# Fitting an antibody to a PilZ domain-containing protein

A site that mixes oily side chains with exposed backbone and charged groups poses an awkward chemical problem: a binder has to cover the greasy parts without stranding polar atoms away from water. The target here, a PilZ domain-containing protein from Methylophilaceae, offered such a site to an antibody Fv. Nothing was tested at the bench, so every structure and every effect on binding below is a model's prediction.

The target sequence: MDNQDAVDVTCTDNGKKVTGYILNYRAKDQLEISLNTVKIRMQYKSGIFVGSMAGMEFVVQEEALPRQFKDFHR

The starting design: VH: QVQLVQSGAEVKKPGASVKVSCKGSGYTFTDNAIHWVRQAPGQRLEWIGEIFPYSRYTRYNQKFKGRVTLTVDISASTAYMELSSLRSEDTAVYYCARATTELEILEIWGQGTLVTVSS VL: DVVMTQSPLSLPVTPGEPASISCRSSQSLLSIFRLEMLNWYLQKPGQSPQLLIYGASNRASGVPDRFSGSGSGTDFTLKISRVEAEDVGVYYCMQAEQLPLTFGQGTKVEIK

Modelled complex:
Amino acid sequence: MDNQDAVDVTCTDNGKKVTGYILNYRAKDQLEISLNTVKIRMQYKSGIFVGSMAGMEFVVQEEALPRQFKDFHR
Amino acid sequence: QVQLVQSGAEVKKPGASVKVSCKGSGYTFTDNAIHWVRQAPGQRLEWIGEIFPYSRYTRYNQKFKGRVTLTVDISASTAYMELSSLRSEDTAVYYCARATTELEILEIWGQGTLVTVSS
Amino acid sequence: DVVMTQSPLSLPVTPGEPASISCRSSQSLLSIFRLEMLNWYLQKPGQSPQLLIYGASNRASGVPDRFSGSGSGTDFTLKISRVEAEDVGVYYCMQAEQLPLTFGQGTKVEIK
Repeated sequence: MDNQDAVDVTCTDNGKKVTGYILNYRAKDQLEISLNTVKIRMQYKSGIFVGSMAGMEFVVQEEALPRQFKDFHR
Repeated sequence: QVQLVQSGAEVKKPGASVKVSCKGSGYTFTDNAIHWVRQAPGQRLEWIGEIFPYSRYTRYNQKFKGRVTLTVDISASTAYMELSSLRSEDTAVYYCARATTELEILEIWGQGTLVTVSS
Repeated sequence: DVVMTQSPLSLPVTPGEPASISCRSSQSLLSIFRLEMLNWYLQKPGQSPQLLIYGASNRASGVPDRFSGSGSGTDFTLKISRVEAEDVGVYYCMQAEQLPLTFGQGTKVEIK
């Protein structure tokens, strides 16, 4: 998949945004993204997905997901 | 125990296609990416691509894009690699491997499938 | 693509002697997560590859402590403190910093 699977991922430690690629998605439950070759599994919490890797915390806003991932028929 | 068991050896003619299967057991199949790697006789290992079974998201080595298709059958806990338009240089042992959840650490490997392409 | 270069390509050893294998990458393998994205595999004769070392220096489960990995950035080393007959095979480094994943040429370790 191309840029259609891309999402802005925010590192809460420094506020910087990086592009991640969605590898797996379970609505209102779990999001798995790739930052380059590193996979971060995120858990849903009240409108955001939160995950950590190597001591850093990352968030993805649910409303920031590409439209195709907001479709409940997937 | 965690295992990946591949389909048996194949002999193909140039221009044909081959589909190799890789059945996972001993773990939740949708938890980990499955990678495909090949090794031609006397050559280094060469990464083909990966598939994430739940989403079916794939990433391919550009060298093979257009000729390779990775798929899964979740109900059978099985991944497949199909390579089309076979050439003699595609003669190799094809491996599937399971990556760890967070990193591209190929921890569990299948036994390999020899694909021979000859006229 | 990241080019991985191993040396030596052939390494005959006497059992009980140490062995050392070098792996160099064309680009740094240090991730933004400060992880060294370098893994080592052993392919014993007639077998599929098996993971030995991940993250440059971490032994995989069940790997004897005579195997150790070190290095950072672009230069990495695998050492076997005392080679045993069961250690023969081809050793590969693999970079996992970026796609496509790429392997070194392999180092064939054999008993002389």

Residues are numbered sequentially along each chain, not by an antibody scheme. Each variant was built from the working design, meaning the best so far, and compared with it.

## The hydrophobic patch and the strand edges

The first variant put tyrosine in place of light-chain Phe33, which nestled among the target's Leu35, Val38, Ile40, Met53, Ala54, Met56 and Phe58. With this change, the modelled complex appeared less stable than the starting one. No reliable pose emerged, so contacts could not explain the result, though a hydroxyl would plausibly be costly to bury in such oily surroundings.

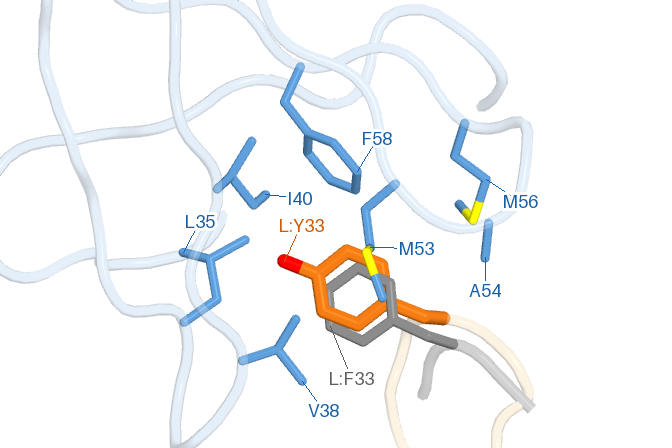
Tyrosine (orange) in place of light-chain Phe33 (gray), with target residues including Val38, Met53 and Phe58 in blue. Only one of the repeated predictions is pictured each time, with dashes for its possible hydrogen bonds; the text goes by what most predictions agree on, which may be fewer bonds.

Next came glycine in place of heavy-chain Ser55, which hydrogen-bonded to the backbone of target Leu23. Binding was expected to be on par with the working design's, and serine stayed. Glycine made no lasting contact, and heavy-chain Thr100 lost its backbone bond to target Lys39, suggesting that neither bond was essential.

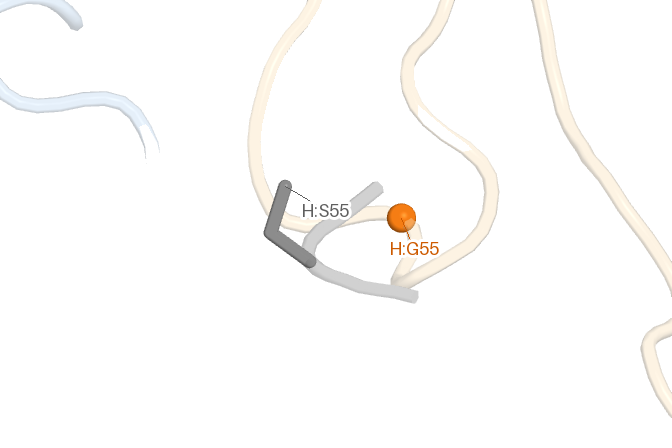
Glycine in place of heavy-chain Ser55, with the old binder laid onto the new pose and no target residue near enough to draw.

Glycine was also tried in place of heavy-chain Leu103, which rested against target Val38 and Met53. This seemed to leave predicted affinity lower. The variant could not be placed with confidence, but removing the side chain probably uncovered hydrophobic surface and loosened the loop.

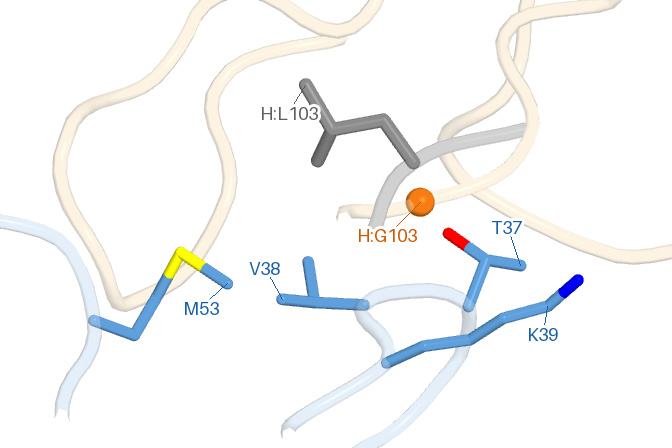
Glycine in place of heavy-chain Leu103, beside target Thr37, Val38, Lys39 and Met53.

## Around the target's Asn36–Thr37 loop

Another variant had threonine in place of heavy-chain Glu104, which lay against target Thr37 and formed a salt bridge with target Lys39. Carrying threonine, the computed complex appeared more stable, and it became the working design. The salt bridge was gone, and threonine hydrogen-bonded to the backbone of Thr37. A short, neutral side chain may have been cheaper to fix in place and strip of water than a flexible, charged one.

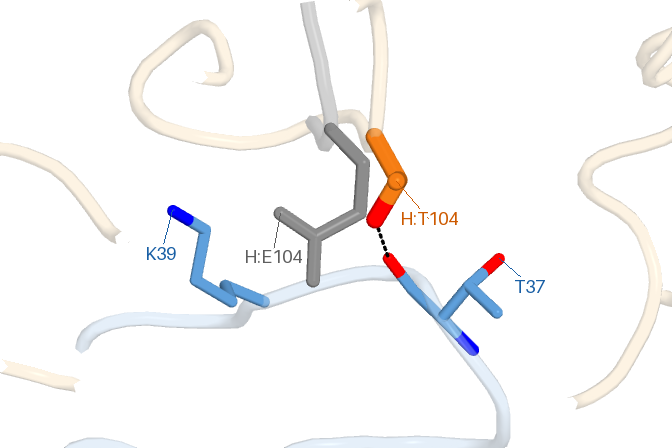
Threonine in place of heavy-chain Glu104, with target Thr37 and Lys39.

Heavy-chain Arg59 hydrogen-bonded to target Ser34 and to the backbone of target Asn36. For the variant with histidine in its place, binding was expected to be weaker. Histidine held no steady contact, and light-chain Phe33 slipped off target Ala54. The shorter side chain probably could not reach arginine's partners.

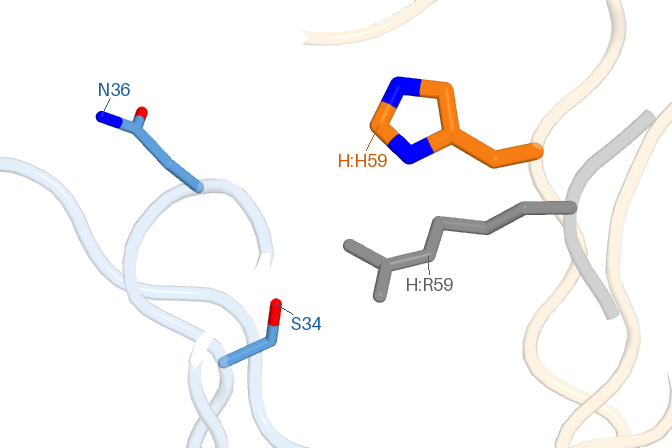
Histidine in place of heavy-chain Arg59, with target Ser34 and Asn36.

A paired change put phenylalanine in place of that same arginine and tryptophan in place of heavy-chain Leu103, the neighbour of target Val38 and Met53. Predicted affinity came out lower. Phenylalanine leaned on target Met1 and Leu23, while tryptophan kept leucine's partners and added target Ala54. The extra packing may not have repaid the lost hydrogen bonds, although tryptophan's bulk could also have been responsible.

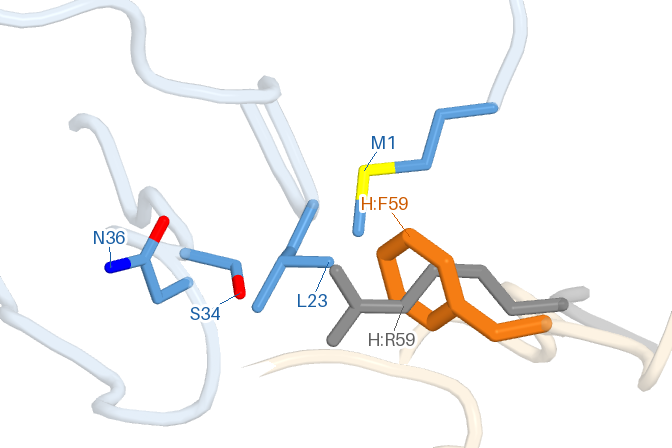
Phenylalanine in place of heavy-chain Arg59, with target Met1, Leu23, Ser34 and Asn36.

Threonine then went in place of both heavy-chain Ser55, which contacted target Leu23 and Asn24, and heavy-chain Arg59, the partner of target Ser34 and Asn36. The modelled complex appeared far less stable than the working design's. Thr55 preserved the bond to the Leu23 backbone and also pressed against that residue, whereas Thr59 found no lasting partner. Losing arginine's bonds likely contributed, but a cost from branching at position 55 could not be excluded.

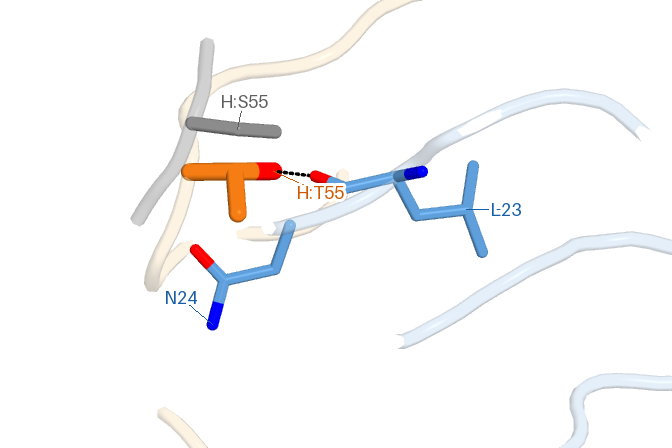
Threonine in place of heavy-chain Ser55, with target Leu23 and Asn24.

Light-chain Gln98 only grazed target Thr37. With histidine in its place, binding was expected to be weaker. Histidine brushed target Asn36, heavy-chain Ser55 gained packing against target Leu23, and light-chain Phe33 lost touch with target Ala54. These small shifts offered no clear explanation.

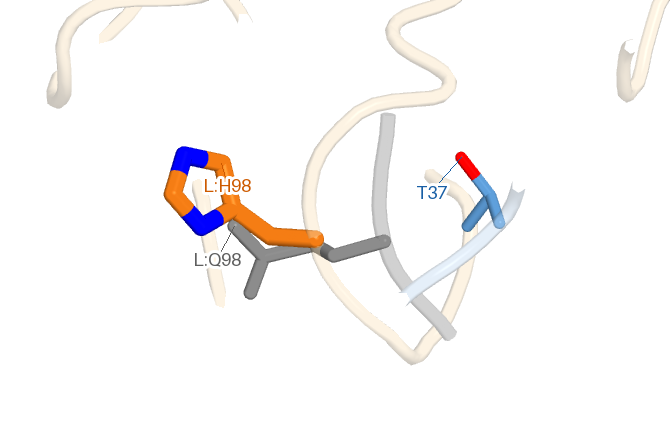
Histidine in place of light-chain Gln98, with target Thr37.

The next change was leucine in place of light-chain Ala96, whose backbone hydrogen-bonded to target Thr37. It seemed to lower the computed affinity. The bond survived and leucine gained no contact, so the cause was unclear; the larger side chain may have crowded the antibody's own loops.

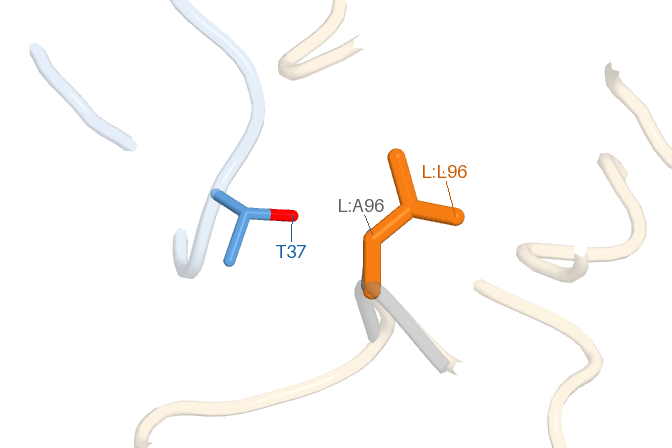
Leucine in place of light-chain Ala96, with target Thr37.

## The surface around target Leu23

One variant combined isoleucine in place of heavy-chain Phe52 with valine in place of heavy-chain Tyr57. Both rings had rested on target Leu23, and the tyrosine also touched target Asp5. Carrying the pair, the modelled complex appeared more stable, and both changes joined heavy-chain Thr104 in the working design.

Both new residues still met Leu23, and valine traded Asp5 for target Tyr21. Heavy-chain Glu50 gained a salt bridge with target Lys39, while heavy-chain Arg59 settled against Tyr21, though it also came near the like charge of Lys39. Smaller side chains may have allowed a closer fit, but neither change was tested alone.

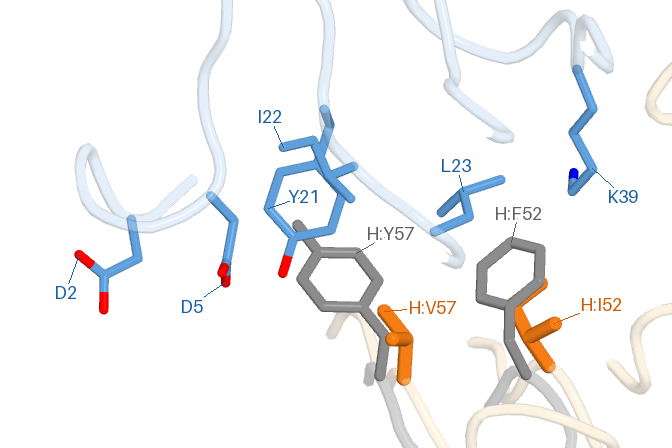
Isoleucine in place of heavy-chain Phe52 and valine in place of heavy-chain Tyr57, with target residues including Asp5, Tyr21, Leu23 and Lys39.

## The light-chain loop over the hydrophobic patch

Tyrosine in place of heavy-chain Thr58, which skimmed target Tyr21, was paired with tryptophan in place of light-chain Phe33, which sat in the hydrophobic patch. Binding was expected to be weaker than the new working design's. Tyrosine reached target Asp2 and Asn3. Tryptophan gained target Met56 and a bond to the Met53 backbone but lost Ile40. Other contacts disappeared, including a bond from light-chain Glu97 to target Asn36, so the added bulk may have shifted the binder.

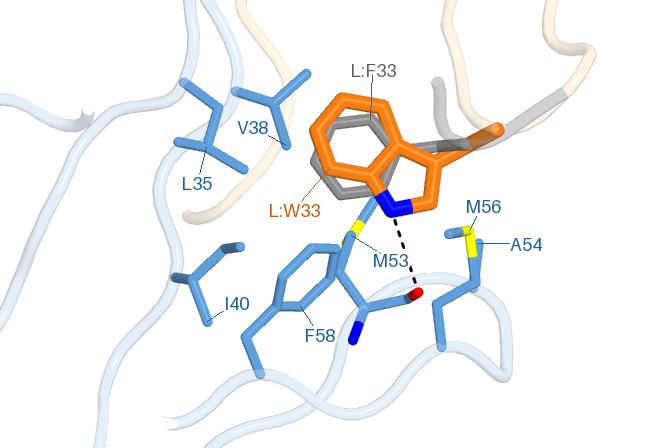
Tryptophan in place of light-chain Phe33, with target residues including Ile40, Met53 and Met56.

Then came leucine in place of light-chain Ile32, which touched target Val18, together with arginine in place of light-chain Phe33 in the patch. The pair seemed to leave predicted affinity far lower. There was no trustworthy pose to inspect, but pushing a charge into a nonpolar patch was a plausible cause.

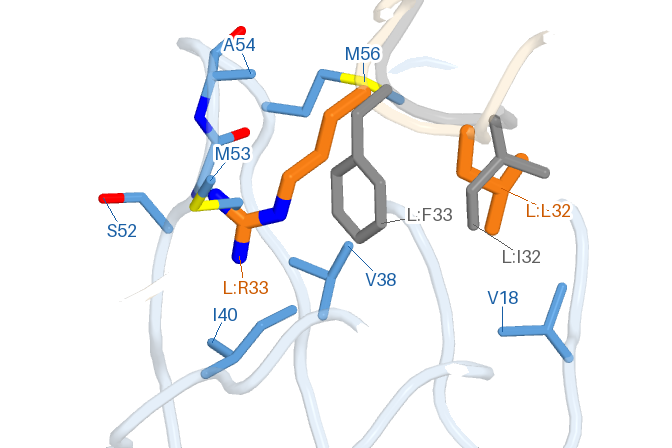
Leucine in place of light-chain Ile32 and arginine in place of light-chain Phe33, laid onto the earlier design's pose near target Val18, Val38, Ile40 and Met53.

Light-chain Leu35 had no persistent contact with the target. With isoleucine in its place, the computed complex appeared about as stable as before, and leucine was retained. Isoleucine just reached target Met53, while light-chain Ile32 let go of target Val18. A conservative swap at the rim probably mattered little.

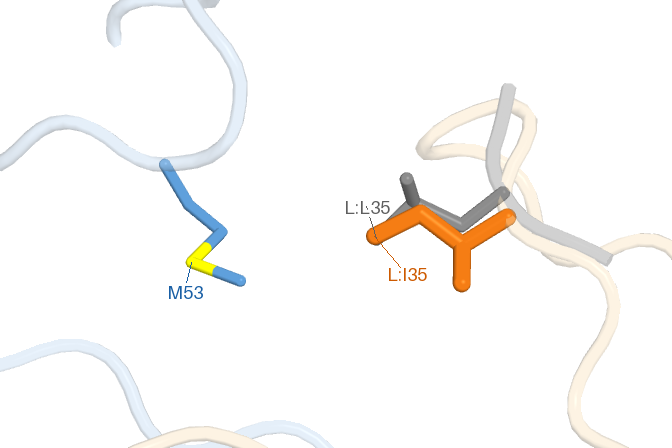
Isoleucine in place of light-chain Leu35, with target Met53.

Another variant put leucine in place of light-chain Phe33 in the patch and phenylalanine in place of heavy-chain Glu102, which touched target Met53 and paired backbone to backbone with target Lys39. Binding was expected to be weaker. The new phenylalanine kept those contacts and added packing against Lys39. Leucine missed target Leu35 and Ile40, however, and heavy-chain Leu103 lost Met53. Thinner coverage of the patch was a likely reason, to which either change could have contributed.

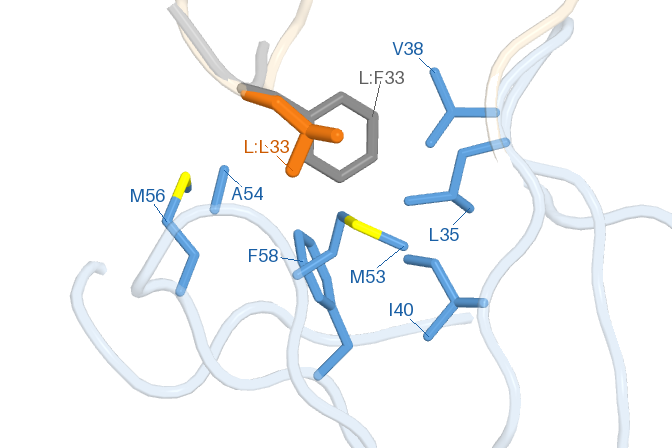
Leucine in place of light-chain Phe33, with target residues including Leu35, Val38, Ile40 and Phe58.

## The heavy chain's polar contacts

Aspartate in place of heavy-chain Glu50, the salt-bridge partner of target Lys39, was combined with asparagine in place of heavy-chain Ser55, which contacted target Leu23 and Asn24. Predicted affinity came out far lower. Asparagine kept the bond to the Leu23 backbone, but aspartate made no stable contact. Heavy-chain Val57 lost Leu23, and heavy-chain Arg59 lost target Tyr21 and Ser34. New contacts from heavy-chain Thr101 and light-chain Leu35 apparently did not compensate. The shorter acid may have fallen short of Lys39, though the two changes could not be separated.

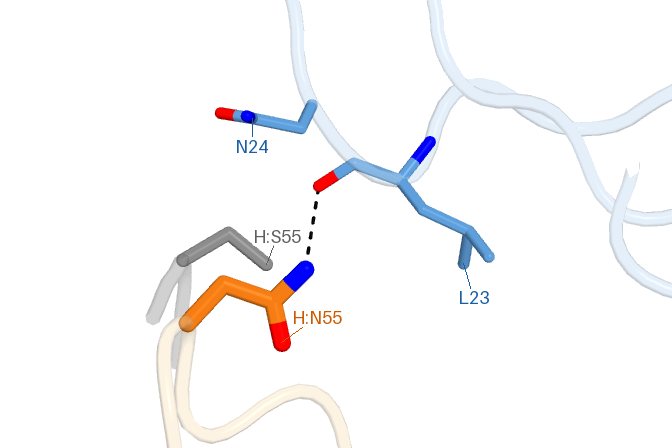
Asparagine in place of heavy-chain Ser55, with target Leu23 and Asn24.

## The whole interface

The best design carried three heavy-chain changes: isoleucine in place of Phe52, valine in place of Tyr57 and threonine in place of Glu104. It was predicted to bind far better than the start, with moderate confidence in the modelled interface.

Its sequence: VH: QVQLVQSGAEVKKPGASVKVSCKGSGYTFTDNAIHWVRQAPGQRLEWIGEIIPYSRVTRYNQKFKGRVTLTVDISASTAYMELSSLRSEDTAVYYCARATTELTILEIWGQGTLVTVSS VL: DVVMTQSPLSLPVTPGEPASISCRSSQSLLSIFRLEMLNWYLQKPGQSPQLLIYGASNRASGVPDRFSGSGSGTDFTLKISRVEAEDVGVYYCMQAEQLPLTFGQGTKVEIK

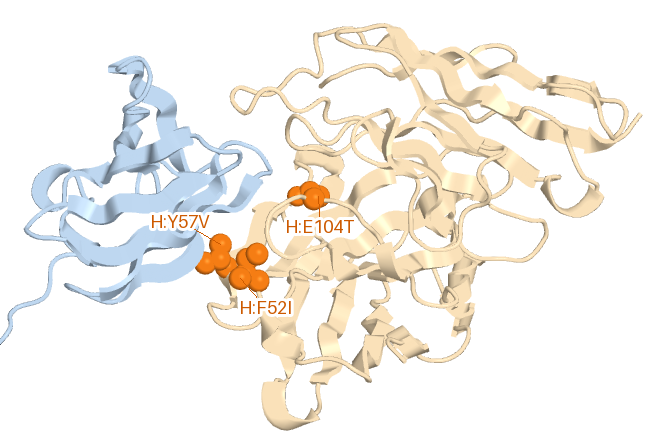
The final complex, with the target pale blue, the binder pale orange and the side chains that differ from the start as orange spheres.

Over the target's hydrophobic patch, the predictions favored phenylalanine at light-chain 33 and leucine at heavy-chain 103. Against target Leu23, they favored compact, branched hydrophobic residues at heavy-chain 52 and 57, taken as a pair.

Along the target's Ser34–Lys39 stretch, they favored polar side chains of suitable reach: a long arginine at heavy-chain 59, a short threonine at heavy-chain 104 and, less certainly, glutamate at heavy-chain 50. Light-chain Ala96 and Gln98 were better left alone.

The predictions argued against adding polarity to the patch, shortening the arginine, or adding bulk merely to gain contacts. A close fit appeared to matter more to this target than large side chains.